The target is a rhodanese domain-containing protein from Sutterella: MPAMPLFISVSEAASLPNRCFIDVRSRVVHGWDALGAYSKGHIAGAQFLAFDRVFARDPIFELGRHPWPDRRTVAAHLLGVLGPAGNALSRVIFYDDGGMNFAARAALCARWAGFTNAQILDGGLSAWARCGLPLDEGAPVAADHPAVERVNDFLRQTIAGAVPQMLGKAAFFNAVKQDDRLVIDGRPRERFAGRTETLDARPGHVPGAVNRPATENLDADGSLKSREALRREWGAVIGRRDPRSIVQMCGSGVAACLNAAALDTAGILPIAEAVLYPGSWSQWAADSNLPAEIGCRDTAE

The starting design is a 73-residue minibinder: SEAEENFKKAEELAKKFEEAVKNGDNDAEKVLYLIAVALYKAPPEQAKRFAEKFLKFIEKYNPKFKFMFLQYV

This is the structural model for those sequences.
Amino acid sequence: MPAMPLFISVSEAASLPNRCFIDVRSRVVHGWDALGAYSKGHIAGAQFLAFDRVFARDPIFELGRHPWPDRRTVAAHLLGVLGPAGNALSRVIFYDDGGMNFAARAALCARWAGFTNAQILDGGLSAWARCGLPLDEGAPVAADHPAVERVNDFLRQTIAGAVPQMLGKAAFFNAVKQDDRLVIDGRPRERFAGRTETLDARPGHVPGAVNRPATENLDADGSLKSREALRREWGAVIGRRDPRSIVQMCGSGVAACLNAAALDTAGILPIAEAVLYPGSWSQWAADSNLPAEIGCRDTAE
Amino acid sequence: SEAEENFKKAEELAKKFEEAVKNGDNDAEKVLYLIAVALYKAPPEQAKRFAEKFLKFIEKYNPKFKFMFLQYV
Repeated sequence: MPAMPLFISVSEAASLPNRCFIDVRSRVVHGWDALGAYSKGHIAGAQFLAFDRVFARDPIFELGRHPWPDRRTVAAHLLGVLGPAGNALSRVIFYDDGGMNFAARAALCARWAGFTNAQILDGGLSAWARCGLPLDEGAPVAADHPAVERVNDFLRQTIAGAVPQMLGKAAFFNAVKQDDRLVIDGRPRERFAGRTETLDARPGHVPGAVNRPATENLDADGSLKSREALRREWGAVIGRRDPRSIVQMCGSGVAACLNAAALDTAGILPIAEAVLYPGSWSQWAADSNLPAEIGCRDTAE
Repeated sequence: SEAEENFKKAEELAKKFEEAVKNGDNDAEKVLYLIAVALYKAPPEQAKRFAEKFLKFIEKYNPKFKFMFLQYV
């Protein structure tokens, strides 16, 4: 059976009868009032999940700024907002403001946890509102607290989704040292090059990494670029390297998810074959024994 | 003060951003990121008011830049 596409347009999503919109708006730094933003306006009927609590863990010095969540945590929260009828086949559509980094991370976490129909709303809240589609205000409806047995049954009955494989720091370091992976860094070019760094311990990038800022997957209007444009641009970035050798990283493993989703949509690398380094620059830079490079590198060649 | 200097820097960079966008300059993204950094270091209330007005300008011309900027403010 063909996999459900990762991205869904606003027009298609608005026409679906049985789906759940989930607001996962967030910011690069922790502490932003996501609940307040939801309360001031959200997609009509949308549920709310705090990105930093569900699709990440508390930042721990040694794990980076957005450590990958526990599978049980993701499953429990999703079953809770979906209610008693929620299951692995539920149509879940994540959205953020429109940049899609956070929605992509949420969708990949959901698929990894066993929700095979999780999707990313193309263009997010901004595109929805621009189309004049309905918005609601107010606090989120209290989510169910699913019984432990229900969560256990879900996890037992759903093999972790095909998305994505994840490397810890030690495995990633060995890959860098052996030079047998193409490391793609999704951070803004100024941070990659080492010209500006306000978030992490040191400027620069992992030696040998190639920069593909995740925002370059978007057209001027904020929607995802066409399959043809993505294939052309990613083809230039990857050059003659095998796409299966790619390891996606960024600052903290959030923007990397959008890059991985873009490669899947382009038909270059299925999400099932994607490999992430979630600790990313935030983890790597915190270890003073690890090397760093400065300067630009836009292609593998 | 250093904070007030960063606010003035953000204002100067905003003018450069407007010119870069009008001219189709490839540096617009770089300038936008530098504005975000300057506002982070500026007095909070001035930065907030400026960011709110600047976001309306960005959205009018290029929603993609809005999302780039939002991540940092």

The site combines target loops, including those around Arg27, Asp97, Thr196 and Ala220, with helical residues such as Ser126, Glu190 and Thr215. The binder initially meets it through its second and fourth helices. All structures and binding outcomes here come from computation, not measurement.

Take N62V with K66L. The binder's loop residue Asn62 only grazes target Ala220, and its Lys66, on helix 4, grazes target Ser126. Is this variant predicted to bind less well than the starting design? Yes, less well. No reliable pose emerges, so new contacts cannot be read. Greasy side chains may suit this rim poorly, but neither mutation can be singled out.

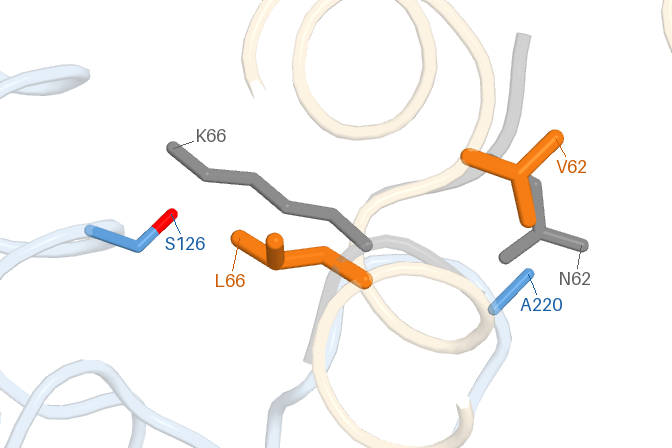
N62V and K66L beside target Ser126 and Ala220, with old side chains gray, new ones orange and target residues blue. The close-ups each come from a single predicted structure, whose polar contacts are dashed; a bond that most other predictions lack is treated as absent in the text.

Suppose we introduce Y33Q and K64Q. On helix 2, Tyr33 lies against target Glu190, Arg191 and Thr196. On helix 4, Lys64 rests on target Thr215, Leu218 and Ala220, hydrogen-bonding to the backbone of the last two. What happens to predicted binding? It decreases, and the binder has no dependable placement. Disturbing both contact helices together may be too much.

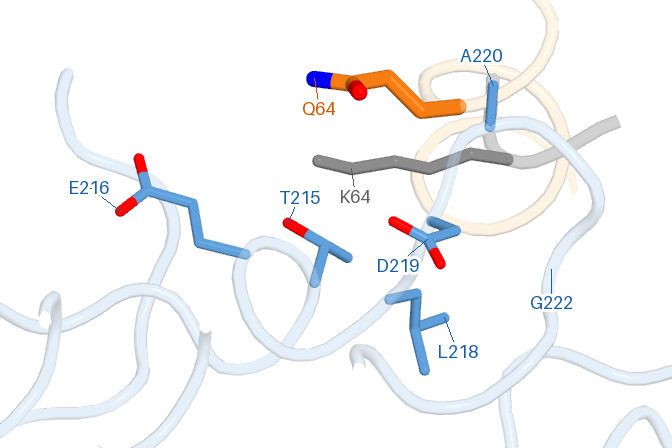
K64Q with target Thr215, Glu216, Leu218, Asp219, Ala220 and Gly222.

Y40S replaces a helix 2 tyrosine that has no lasting target contact. Which way does predicted binding move? Upward, and this becomes the running best. Ser40 just brushes target Thr198, while binder Lys64 gains a salt bridge to target Glu216 and binder Tyr72 reaches target Arg191. Removing an idle ring plausibly lets the binder settle differently.

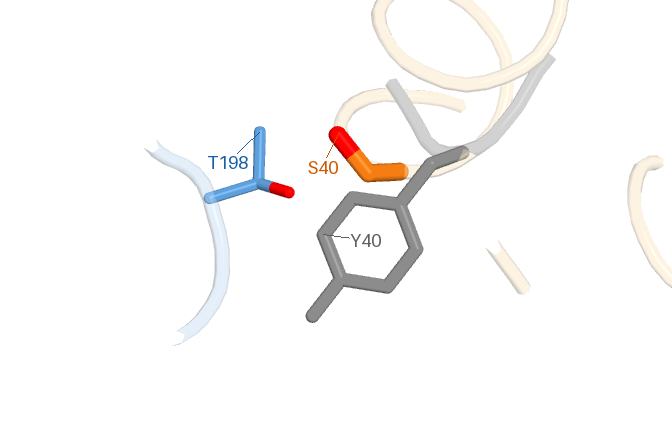
Y40S beside target Thr198.

In the running best, binder Asn62 sits against target Ala220. Should N62L be expected to bind less well? Yes. Leu62 finds no steady partner, the pose shifts, and the binder loses both Lys64's salt bridge and Glu59's hydrogen bond to target Ser126. Asparagine may help shape this loop in a way leucine cannot.

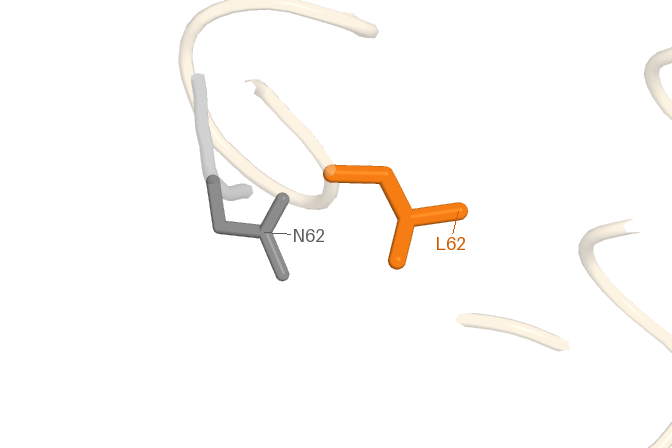
N62L, with the old binder laid onto the new pose and no target residue near enough to draw.

Now consider E59L, on helix 3, where Glu59 hydrogen-bonds to target Ser126. What becomes of modelled binding? It falls sharply. Leu59 hardly reaches the serine, and binder Tyr72 leaves target Arg191. Leucine cannot accept a hydrogen bond from a hydroxyl, which likely explains part of the loss.

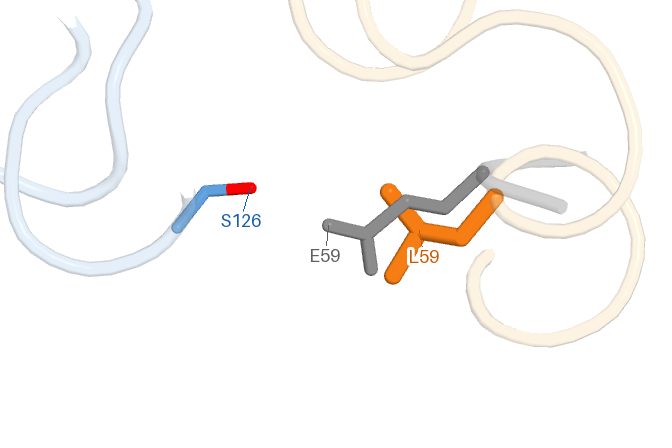
E59L beside target Ser126.

E59K with Y72Q changes that same glutamate and a helix 4 tyrosine lying on target Pro188 and Arg191. In which direction does the prediction go? Steeply downward, with no trustworthy pose. Reversing the charge removes a hydrogen-bond acceptor, and glutamine lacks a flat ring to lay against proline. Either could contribute.

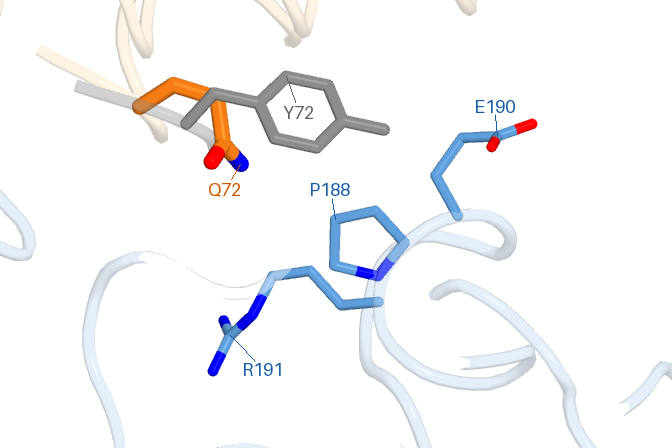
Y72Q with target Pro188, Glu190 and Arg191.

Try K30R with N62W. Lys30, on helix 2, leans on target Glu190, and binder Asn62 on target Ala220. Is predicted binding weaker than for the running best? No, it is about the same, and the pair is not kept. Both new side chains merely skim those partners, while binder Tyr72 gains a hydrogen bond to the backbone of target Glu190. Gains and losses may cancel, and position 62 can evidently take a bulky residue in this pairing.

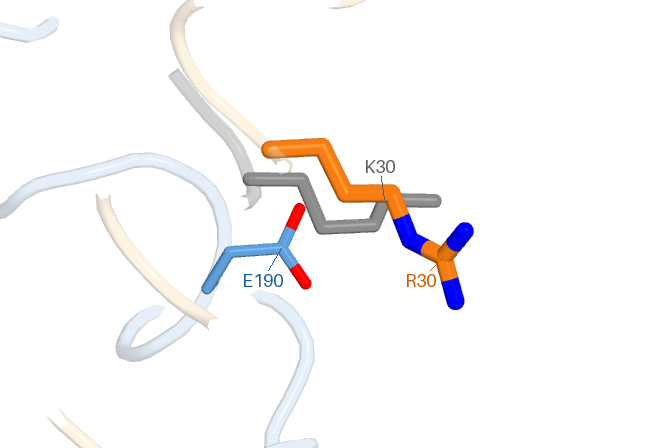
K30R beside target Glu190.

Suppose we make F67A and Q71D, both on helix 4. Phe67 covers target Asp97, Gly98, Gly99, Leu218 and Gly222, and Gln71 touches target Pro188. What happens to computed binding? It drops greatly, leaving no credible pose. Losing the ring while adding a charge nearby may unseat the helix, though this design cannot separate the two effects.

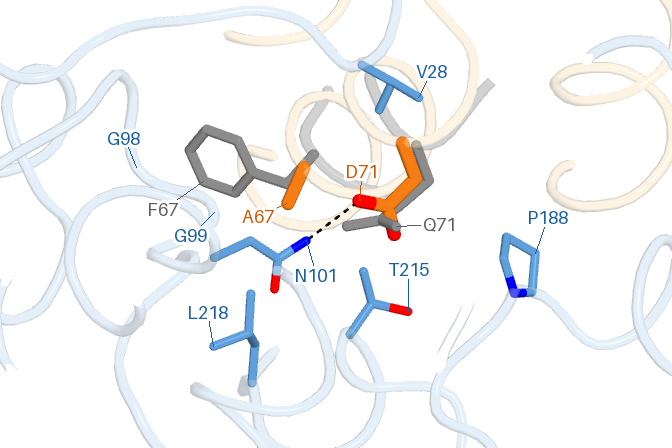
F67A and Q71D with target Val28, Gly98, Gly99, Asn101, Pro188, Thr215 and Leu218.

F67W enlarges that ring, while V73I alters the binder's terminal valine, which faintly touches target Arg27, Val28 and Val29. Where does predicted binding go? Downward. Trp67 keeps the old partners and adds target Ser126, and Ile73 forms backbone hydrogen bonds with target Val28 and Val29. However, binder Asn62 leaves target Ala220 and Lys64 loses its salt bridge. The added bulk may gain local contact at the expense of the fit elsewhere.

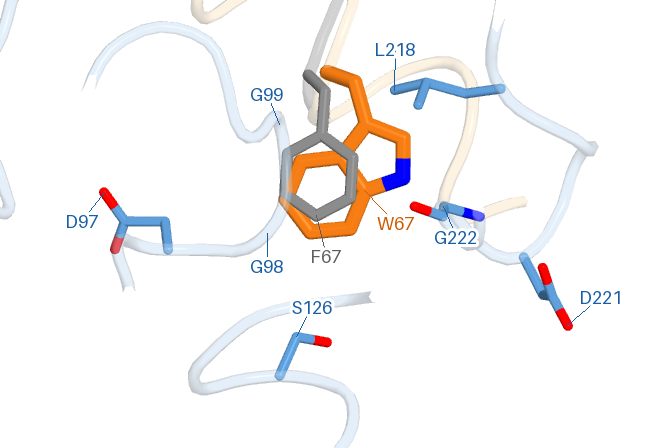
F67W with target Asp97, Gly98, Gly99, Ser126, Leu218, Asp221 and Gly222.

What about Q71D with V73F, replacing the glutamine on target Pro188 and the valine near target Arg27 to Val29? Is this predicted to bind less well? No, about as well, and the running best stands. Asp71 hydrogen-bonds to target Asn101 and Phe73 to the backbone of target Val29, perhaps offsetting the loss of Lys64's salt bridge. So aspartate at 71 is tolerable, at least with Phe67 and Phe73 present.

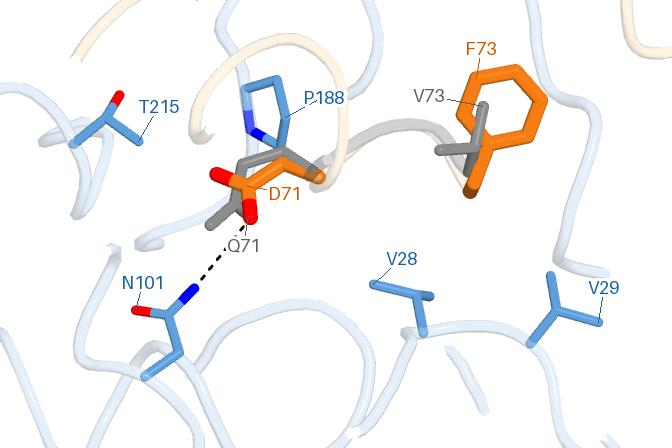
Q71D and V73F with target Val28, Val29, Asn101, Pro188 and Thr215.

Now introduce K66H with F67A. Binder Lys66 at this point grazes target Asp97, and Phe67 still spans the glycine-rich patch. What happens to predicted binding? It increases, giving a new running best. His66 has no steady contact and Ala67 touches only target Gly98, but the pose shifts. Binder Glu29 hydrogen-bonds to target Thr215 and binder Tyr33 reaches target Pro188 and Arg191, although Glu59's hydrogen bond and Lys64's salt bridge lapse. A smaller side chain may permit a different seating. Since F67A fared so badly beside Q71D, its effect seems to depend on its neighbours.

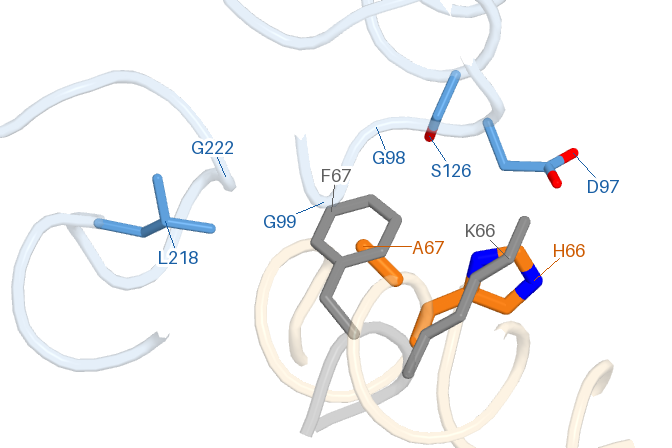
F67A and K66H with target Asp97, Gly98, Gly99, Ser126, Leu218 and Gly222.

Consider V37Q, M68L and Q71S together. Val37, on helix 2, brushes target Thr196 and Thr198, and binder Met68 rests on target Thr215. Binder Gln71 now hydrogen-bonds to target Asn101 and the backbone of target Val28. Which way does modelled binding move? Upward, and all three are carried forward. In another shifted pose, Gln37 hydrogen-bonds to Thr196, Leu68 spans target Pro188 and Thr215, and Ser71 makes only light contact. Binder Glu52 gains a salt bridge to target Arg27. A polar group suits threonine and leucine suits proline's nonpolar ring, but the credit cannot be divided.

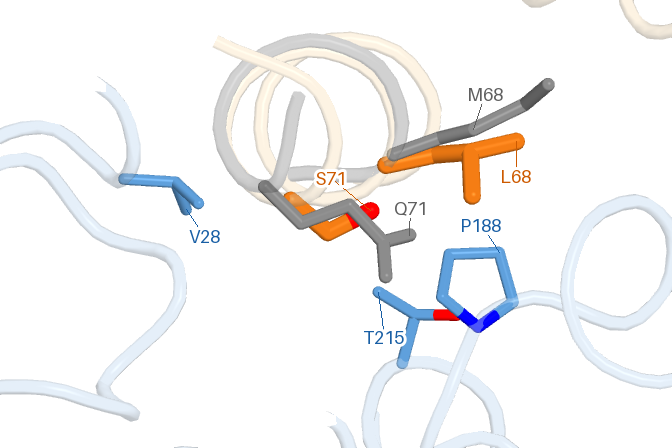
Q71S and M68L with target Val28, Pro188 and Thr215, the old binder laid onto the new pose.

F57K changes a helix 3 phenylalanine with no stable target contact. Is the variant expected to bind less well than the running best? Yes. Lys57 makes no steady contact either, yet binder Leu68 slips off target Pro188 and the Lys64 salt bridge, which had returned, breaks. Local contacts do not explain this. Perhaps the phenylalanine supports the binder's own core.

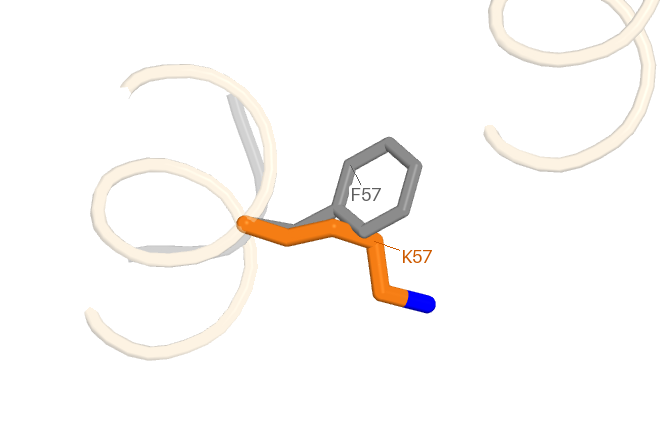
F57K, with no target residue near enough to draw.

Suppose we combine F7L and Y33A. Phe7, on helix 1, has no steady target contact, while binder Tyr33 lies on target Glu190 and Thr196. What happens to predicted binding? It increases, and both mutations are kept. Leu7 stays off the interface, Ala33 retains both partners, and binder Gln37 loses its hydrogen bond. The contacts show no obvious gain. A methyl group may be enough at 33, or Leu7 may improve internal packing.

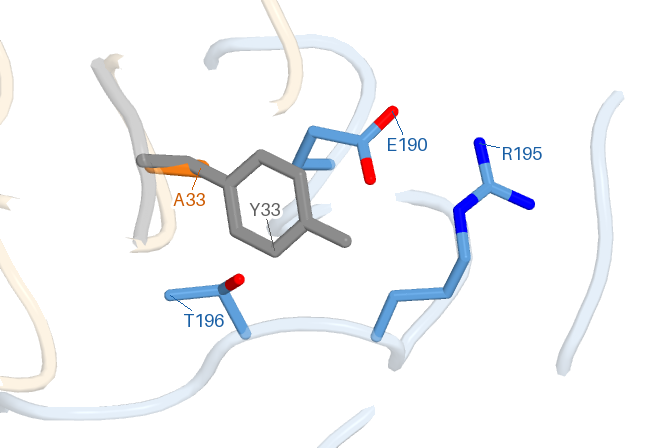
Y33A with target Glu190, Arg195 and Thr196.

That design is the overall best, predicted to bind far better than the start and with a confidently modelled interface. It carries F7L, Y33A, V37Q, Y40S, K66H, F67A, M68L and Q71S: SEAEENLKKAEELAKKFEEAVKNGDNDAEKVLALIAQALSKAPPEQAKRFAEKFLKFIEKYNPKFHALFLSYV

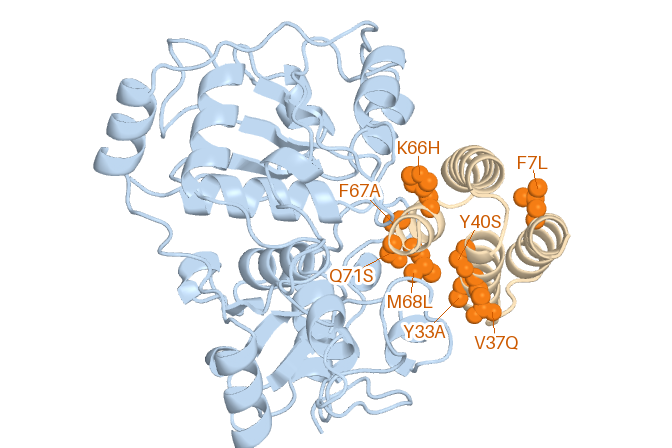
The final complex, with the target pale blue, the binder pale orange and side chains that differ from the start as orange spheres.

So what does this target want? The predictions favor polar partners spread around the site. In the final model, binder Glu59 again hydrogen-bonds to target Ser126, and salt bridges join binder Glu52 to target Arg27, binder Glu29 to target Arg189, and binder Lys64 to target Glu216. Helix 4 supplies much of the packing, with Leu68 and aromatic Tyr72 on target Pro188, Leu70 on target Arg27 and Asp97, and Pro63 on target Arg130 and Asp221. Binder Val73 pairs with target Val28 and Val29 through its backbone.

The predictions also favor small side chains at binder positions 33, 40, 67 and 71, though only the change at 40 was tested alone. They argue against leucine at 59 or 62, lysine at 57, and Ala67 combined with Asp71. Extra bulk is no sure gain here, even when it touches more of the target.